# Nanobody mutations at a helix-and-loop surface of YoeB

The site considered here on the mRNA interferase YoeB, from the Terrabacteria group, posed a problem of mixed chemistry. Its N-terminal loop presented nonpolar side chains beside polar backbone groups, while the neighboring helices carried several acidic residues. A binder had to cover the greasy parts without stripping water from polar groups that it could not partner.

Target sequence: MNFNTRGGLKLQIEISNKKLGKKLYDLNALSKDIGFEMAKKLKQRISELDAAENFKEYLDTGLGDPHPLVGNLDKHFGIKINKNYRLIVEPLSEKLDNNSLKKCEKVNLKGVADYHDGKCEWLIP

Starting nanobody (VHH) sequence: QLQLVESGGGLVQAGGSMRLSCAASRNISSDLMGWHRQAPGKQRELVAKILGRRISYADSVKGRFTISRDNTKNTVYLQMNSLKVEDTAVYYCAARDLSIDRDYWGQGTQVTVSS

Computed backbone of the complex, before any changes:
């Protein structure tokens, strides 16, 4: 089934860390590592990103309550997967204004972290 | 395991309005929901979709059709205004469960626009 309004346009998901990439696409291994419920939610968030045509479209869904991050994760966004953990994504865009993010057709997945008060404690990788 | 039931179709004169409803068997607030249509002899096409707060339309219906969702009633609507004969089709409600990447379809409801 095709939910795209214009053929072929979709947000591309890049995972620069190859080890992380293998883990994120192996649900059995992921479930053993972080538990089934969190693995299921993480896969859902990735599928939601994959369903968007650009990063602004994803942000406009409001799913996972996406927020820009600060400090060492400046220019990154946190997308909630449960009470404590967020999927960390980096839109590959020079600027983060709305017009630039509407043109942003690629994001890099950095991992899953407990992010609070500017501190980042990585769960994956 | 998601059941979708469309209602509200029928015969309408060109220029008229009609509202389609799609009742879902469970909460759909996290699903990708959409309306598709298939005219005789043509391929099924996406008309409108909604995911979270994001809404998108096919160019052929922009400004005339409105998709909406009531999560308390597990229902998705398609408000169709300024209807044209070309809008004549069977309209299908569709859902994608993004947690398992599985698609679900309703049985469809006929919309016929007469001149």
């Amino acid at each position: 089934m095709n939910f795209n309004t214009r053929g072929g346009l979709k947000l591309q998901i890049e995972i620069s860390n190859k080890k992380l990439g293998k883990k994120l696409y192996d649900l059995n291994a992921l479930s053993k590592d972080i538990g089934f419920e969190m693995a299921k939610k993480l896969k859902q968030r990735i599928s939601e990103l994959d369903a968007a045509e650009n990063f602004k479209e994803y942000l406009d869904t409001g799913l996972g309550d996406p927020h820009p991050l600060v400090g060492n994760l400046d220019k990154h966004f946190g997308i909630k997967i449960n009470k404590n953990y967020r999927l960390i994504v980096e839109p590959l865009s020079e600027k983060l204004d709305n017009n630039s993010l509407k043109k942003c057709e690629k994001v890099n997945l950095k991992g899953v972290a407990d992010y609070h008060d500017g501190k980042c404690e990585w769960l994956i990788p | 395991q998601l059941q979708l039931v469309e209602s509200g179709g029928g015969l309408v004169q060109a220029g008229g309005s009609m509202r389609l409803s799609c009742a879902a068997s469970r909460n759909i607030s996290s699903d990708l929901m959409g309306w598709h249509r298939q005219a005789p002899g043509k391929q099924r096409e996406l008309v409108a979709k909604i995911l979270g707060r994001r809404i998108s339309y096919a160019d052929s219906v922009k400004g005339r059709f409105t998709i909406s969702r009531d999560n308390t009633k597990n229902t998705v609507y398609l408000q169709m205004n300024s209807l044209k004969v070309e809008d004549t089709a069977v309209y299908y409600c569709a859902a994608r469960d993004l947690s398992i990447d599985r698609d679900y379809w309703g049985q469809g409801t006929q919309v016929t626009v007469s001149s």

All structures and binding effects were computed, and none was tested by experiment. Numbering ran sequentially along each chain rather than by an antibody scheme. Each candidate was compared with its parent, the best design up to that point.

## Arg54Ser

Arg54, in the binder's CDR2, lay against target Glu57, Asp60 and Thr61 and formed a salt bridge with Glu57. Consider Arg54Ser, which greatly improved predicted binding and was carried forward.

Serine kept Asp60 and Thr61 but gave up Glu57. Elsewhere, binder Ala94 gained target Phe3, while binder His36, Ala94 and Arg96 lost contacts with target Met1. These changes did not readily explain the gain, although a long side chain may have cost more in crowding than its salt bridge repaid.

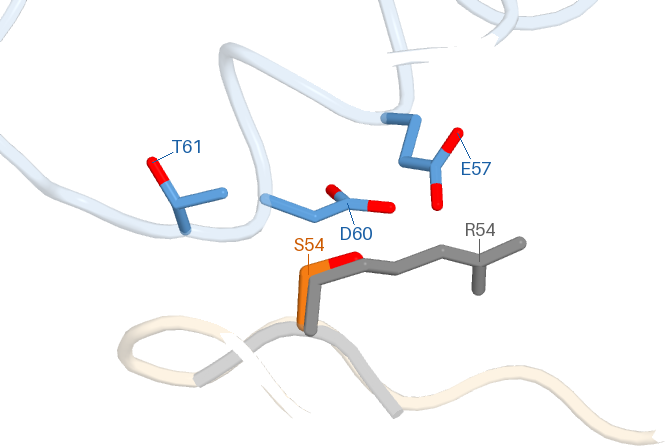
Arg54Ser beside target Glu57, Asp60 and Thr61, with the old side chain in gray, the new one in orange and target residues in blue. The close-ups each come from a single predicted structure, whose polar contacts are dashed; the description keeps to bonds found in a majority of the models.

## Tyr57Leu and Leu98Arg

Binder Tyr57 had no persistent target contact, whereas Leu98 in CDR3 rested on target Ser47 and Glu48, its backbone hydrogen-bonded to Ser47. The Tyr57Leu/Leu98Arg variant was predicted to bind far less strongly, and the parent stayed.

The model could not place this candidate reliably. Arginine may have been a poor substitute for leucine's nonpolar surface, even beside an acid, but neither mutation was tested alone.

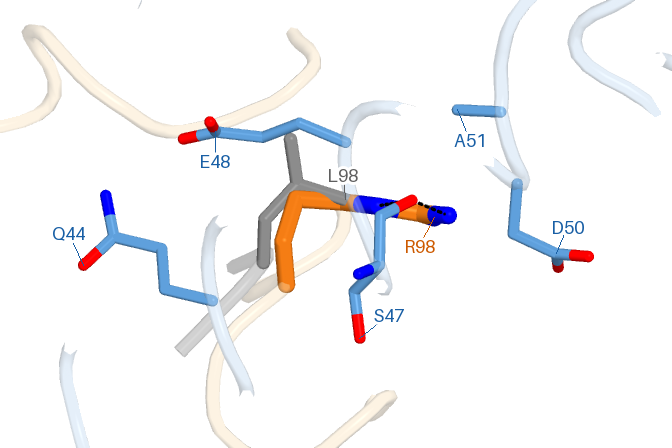
Leu98Arg near target Ser47, Glu48 and Ala51.

## Lys49Glu and Gly52Ala

In CDR2, Lys49 formed salt bridges with target Glu53 and Glu57, and Gly52 grazed target Thr61 and Leu63. From what the model said, Lys49Glu with Gly52Ala likely diminished binding severely, and the pair was dropped.

No dependable arrangement of the complex emerged. Repulsion between the new carboxylate and the target's glutamates was a plausible cause, though the added methyl at position 52 could also have contributed.

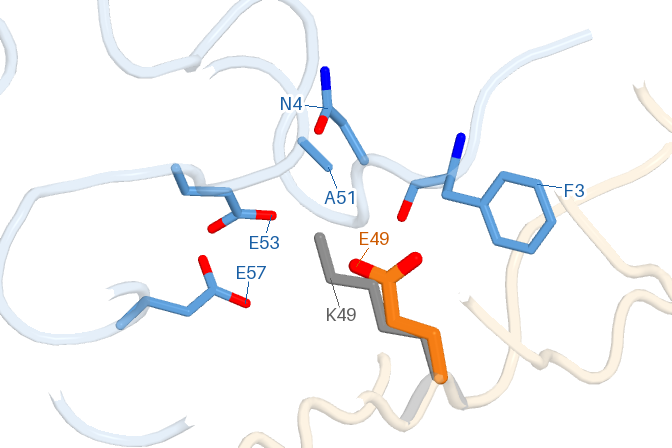
Lys49Glu, with the variant overlaid on the parent's pose, near target Phe3, Glu53 and Glu57.

## Ala94Trp

Ala94, at the base of CDR3, touched target Phe3. Ala94Trp made the nanobody bind much worse in the prediction, so alanine was retained.

Tryptophan found no lasting target contact, the binder shifted, and its Leu32 and Arg96 both lost Phe3. The indole was probably too large for a space that suited a methyl group, so adding nonpolar surface ended up removing contacts.

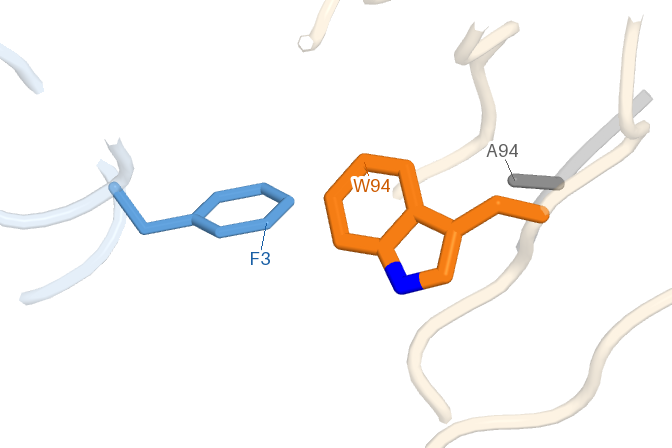
Ala94Trp beside target Phe3.

## Lys49Val and Arg53Ser

Binder Lys49 paired with target Glu53 and Glu57, while Arg53 in CDR2 shared a main-chain hydrogen bond with target Thr61. The modeled grip of the Lys49Val/Arg53Ser variant loosened sharply, and the parent stood.

Its placement was too uncertain for contacts to be assigned. Valine, like glutamate before it, removed the positive charge at position 49. Lost salt bridges could therefore explain both results, although each involved a second mutation.

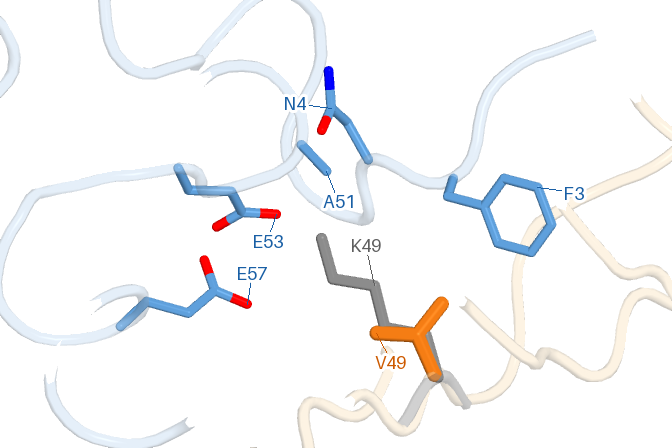
Lys49Val, superimposed on the parent's pose, near target Phe3, Glu53 and Glu57.

## Arg96Tyr and Ser99Gln

In CDR3, Arg96 leaned on target Phe3, and Ser99 had no regular partner. In the Arg96Tyr/Ser99Gln variant, the binder's computed hold was far weaker, and neither mutation was kept.

Tyrosine still met Phe3 and glutamine brushed target Lys40 and Gln44, but binder Asp101 lost its hydrogen bond to target Ser47. Either mutation might have disturbed the way CDR3 sat.

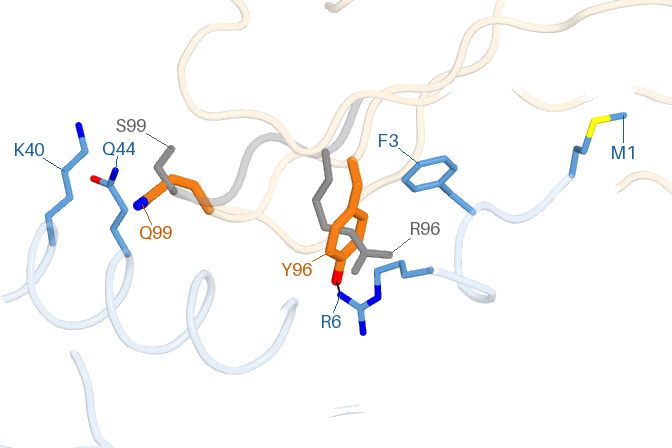
Arg96Tyr and Ser99Gln with target Met1, Phe3, Lys40 and Gln44.

## Arg53Asn and Tyr57Thr

Binder Arg53 bonded to target Thr61 backbone to backbone, and binder Tyr57 made no sustained contact. Consider Arg53Asn with Tyr57Thr, which left predicted binding about the same and did not replace the parent.

Asparagine preserved the bond, and threonine only skimmed target Arg6. A main-chain hydrogen bond requires no particular side chain, which probably explained why this exchange was tolerated.

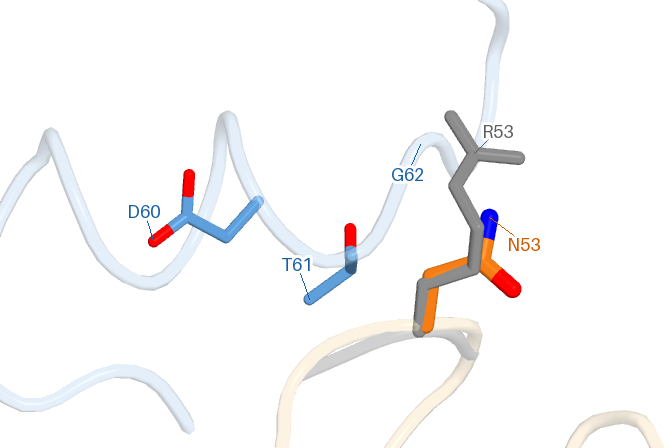
Arg53Asn beside target Asp60, Thr61 and Gly62.

## Arg96Ile

Binder Arg96, which lay against target Phe3, was next changed alone. The Arg96Ile variant was expected to bind less strongly and was set aside.

Isoleucine maintained the Phe3 contact, and binder Leu98 even gained target Ala51, so the contacts did not account for the decline. Arginine's reach or charge may have supplied something that a branched hydrocarbon could not.

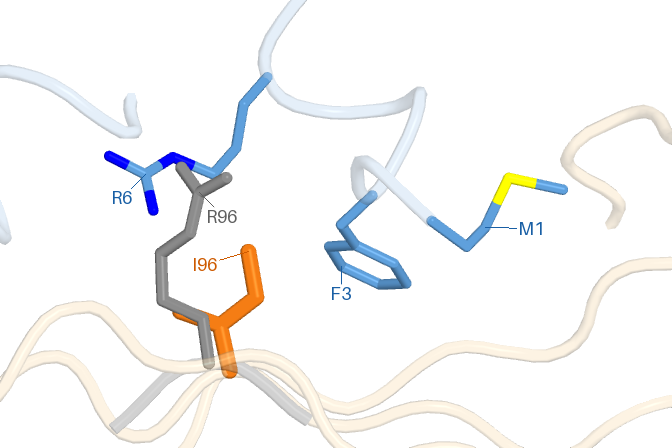
Arg96Ile near target Met1, Phe3 and Arg6.

## Leu32Phe and Ile100Thr

Leu32 in CDR1 contacted target Phe3, while Ile100 in CDR3 had no stable target contact. According to the model, Leu32Phe with Ile100Thr likely diminished binding greatly, and the parent remained.

The new ring reached target Ala51 as well as Phe3, and threonine stayed unengaged. The contacts left the loss unexplained. Crowding around Phe3 and an altered CDR3 shape were both possible.

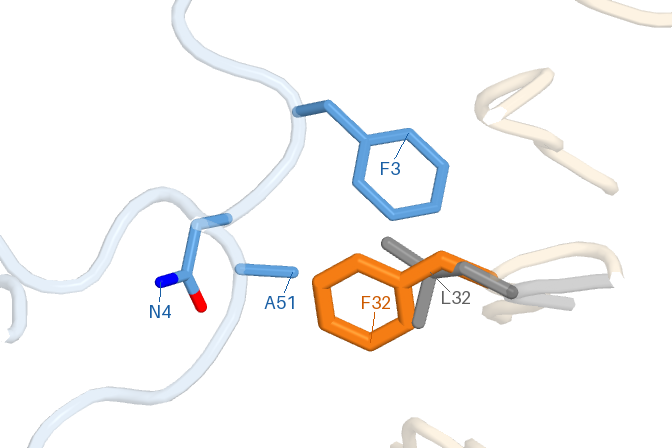
Leu32Phe beside target Phe3, Asn4 and Ala51.

## Arg96Val

This candidate again replaced binder Arg96, a neighbor of target Phe3. Arg96Val made the modeled nanobody bind worse, so arginine stayed.

Valine also touched Phe3, but the hydrogen bond from binder Asp101 to target Ser47 disappeared. Tyrosine, isoleucine and valine had all preserved the Phe3 contact, which suggested that nonpolar contact was only part of this position's job.

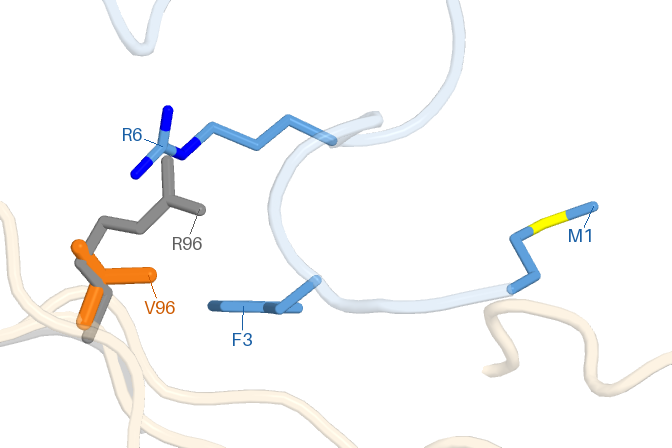
Arg96Val near target Met1, Phe3 and Arg6.

## Ser30Asp and Ser99Leu

Ser30 in CDR1 made glancing contact with target Gln44, and binder Ser99 lacked a consistent partner. The predicted grip of the Ser30Asp/Ser99Leu variant tightened, and it became the parent.

Aspartate remained at the fringe of Gln44, while leucine settled against target Lys40. Binder Arg96 gained a hydrogen bond to the backbone of target Met1, and binder Asp103 gained contact with the same residue. Leucine may have suited the hydrocarbon stretch of the lysine side chain, but the benefit could be assigned only to the pair.

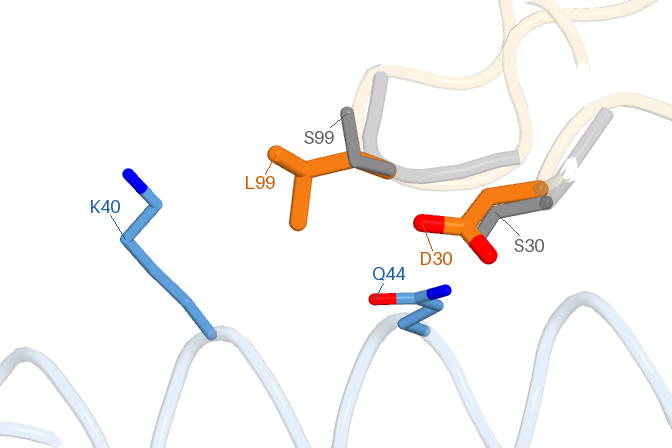
Ser99Leu and Ser30Asp with target Lys40 and Gln44.

## Ser54His

Binder Ser54 sat against target Asp60 and Thr61. In the Ser54His variant, the predicted hold on the target was weaker, and serine was kept.

Histidine additionally reached target Glu57, and binder Arg44 met target Met1. However, hydrogen bonds were lost from binder Ser56 to Glu57, and from binder Lys49 and Arg96 to the target backbone at Phe3 and Met1, respectively. The ring may have nudged these partners out of alignment.

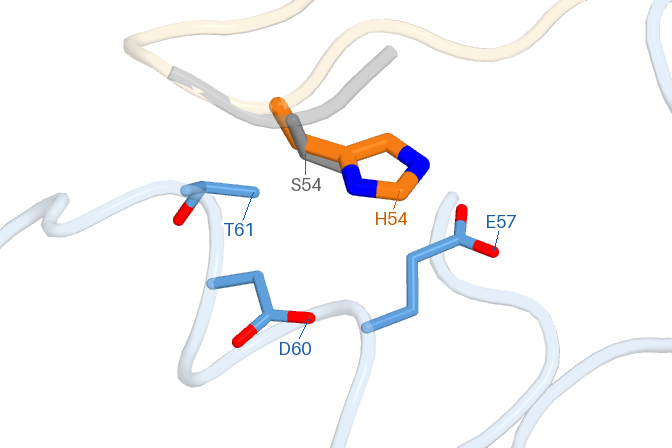
Ser54His beside target Glu57, Asp60 and Thr61.

## Ser54Phe

The same serine, next to target Asp60 and Thr61, was exchanged for a nonpolar ring. By the computed estimate, the Ser54Phe variant probably bound less strongly, and it was not adopted.

Phenylalanine also extended to target Glu57, and binder Arg44 again met target Met1, but binder Ser56 lost its bond to Glu57 and binder Asp103 lost Met1. Arginine, histidine and phenylalanine had all fared worse than serine despite their different chemistry, pointing to size as the likely difficulty.

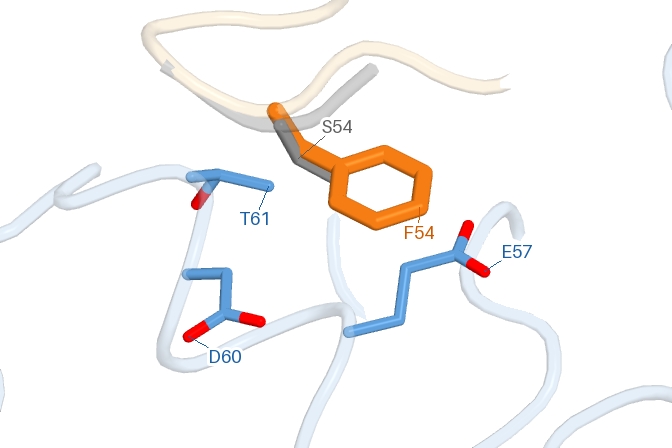
Ser54Phe beside target Glu57, Asp60 and Thr61.

## Tyr104Met

Tyr104 in CDR3 made only marginal contact with target Met1. From what the model said, Tyr104Met likely diminished binding, and the parent was retained.

Methionine had no persistent target contact. Binder Lys49 lost both its hydrogen bond and its packing with target Phe3, and binder Ser56 lost its bond to target Glu57. These distant effects suggested that tyrosine helped to shape or orient the binding surface.

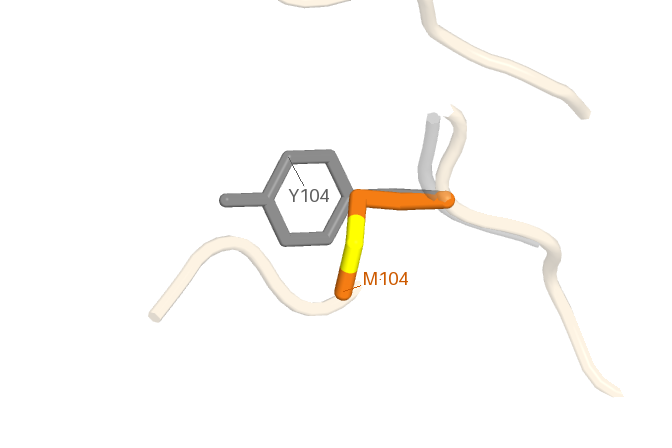
Tyr104Met, with no target residue near enough to be drawn.

## Arg53His and Leu98Asn

Binder Arg53 bonded to the backbone of target Thr61, and binder Leu98 covered target Ser47 and Glu48 while hydrogen-bonding to Ser47. Arg53His with Leu98Asn made predicted binding far worse, and both were discarded.

The model settled on no trustworthy pose. Position 53 had accepted asparagine, whereas both candidates with a polar residue at 98 fared badly. Suspicion thus fell on the loss of leucine, though no candidate isolated it.

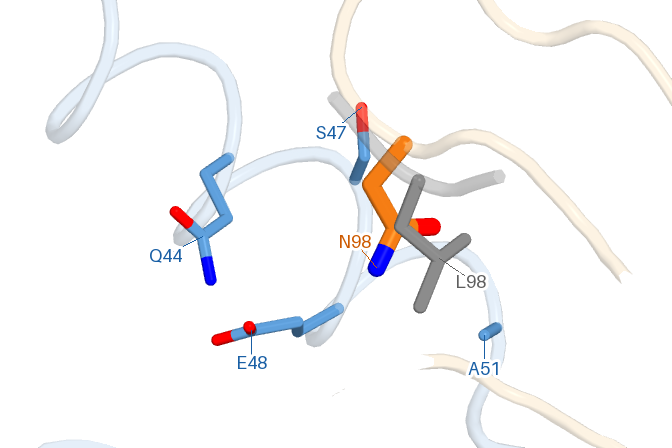
Leu98Asn near target Gln44, Ser47, Glu48 and Ala51.

## Leu51Asn and Leu98Phe

Leu51 in CDR2 touched target Thr61 and Leu63, and binder Leu98 lay on target Ser47 and Glu48. The computed grip of the Leu51Asn/Leu98Phe variant tightened, and both mutations were carried forward.

Asparagine kept only Thr61. Phenylalanine spanned target Ser47, Glu48 and Ala51, without the earlier backbone hydrogen bond to Ser47. Binder Leu99 moved from target Lys40 to Gln44, and binder Ser56 lost its bond to target Glu57. Broader coverage of the helix may have outweighed these losses, but the two mutations were not separated.

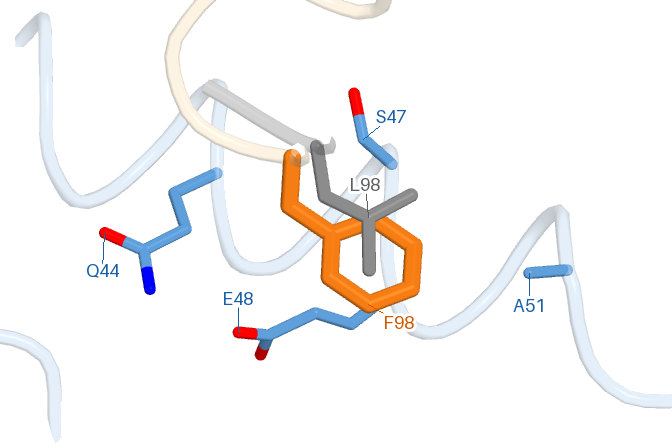
Leu98Phe near target Gln44, Ser47, Glu48 and Ala51.

## The resulting design and the preferences of the site

The best design overall carried Ser30Asp, Leu51Asn, Arg54Ser, Leu98Phe and Ser99Leu. It was predicted to bind far better than the starting nanobody, and its interface was modeled with confidence.

Final sequence: QLQLVESGGGLVQAGGSMRLSCAASRNISDDLMGWHRQAPGKQRELVAKINGRSISYADSVKGRFTISRDNTKNTVYLQMNSLKVEDTAVYYCAARDFLIDRDYWGQGTQVTVSS

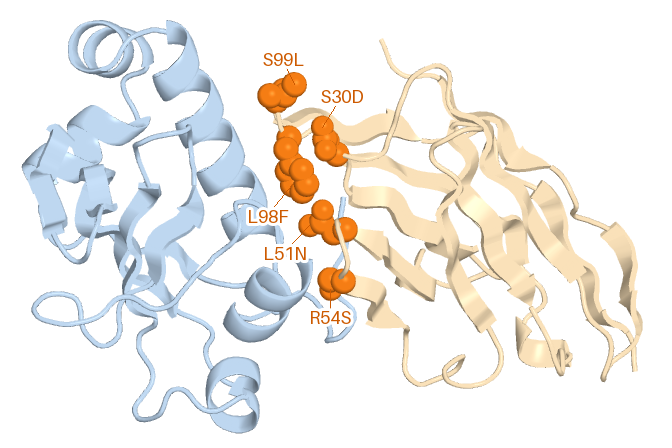
The whole final complex, with the target in pale blue, the binder in pale orange and the side chains that differ from the start as orange spheres.

The predictions favored a binder that closely surrounded the target's N-terminal loop. Binder Leu32, His36, Leu46, Lys49, Ala94 and Arg96 gathered around target Phe3, while Ala94, Arg96, Asp103 and Trp105 met target Met1. Here the model preferred a small residue at 94, arginine at 96 and a supporting tyrosine at 104.

In CDR2, the favored design offered a positive Lys49 to target Glu53 and Glu57, a backbone hydrogen bond from position 53 to target Thr61, and a small side chain at 54. Along the target helix from Gln44 to Ala51, the predictions leaned toward nonpolar residues at binder positions 98 and 99. The evidence for 49, 98 and 99 came only from paired mutations.

The predictions argued against bulk at 54 or 94 and branched hydrocarbons at 96. Less certainly, they also disfavored removing the positive charge at 49, enlarging Leu32 or placing a polar side chain at 98.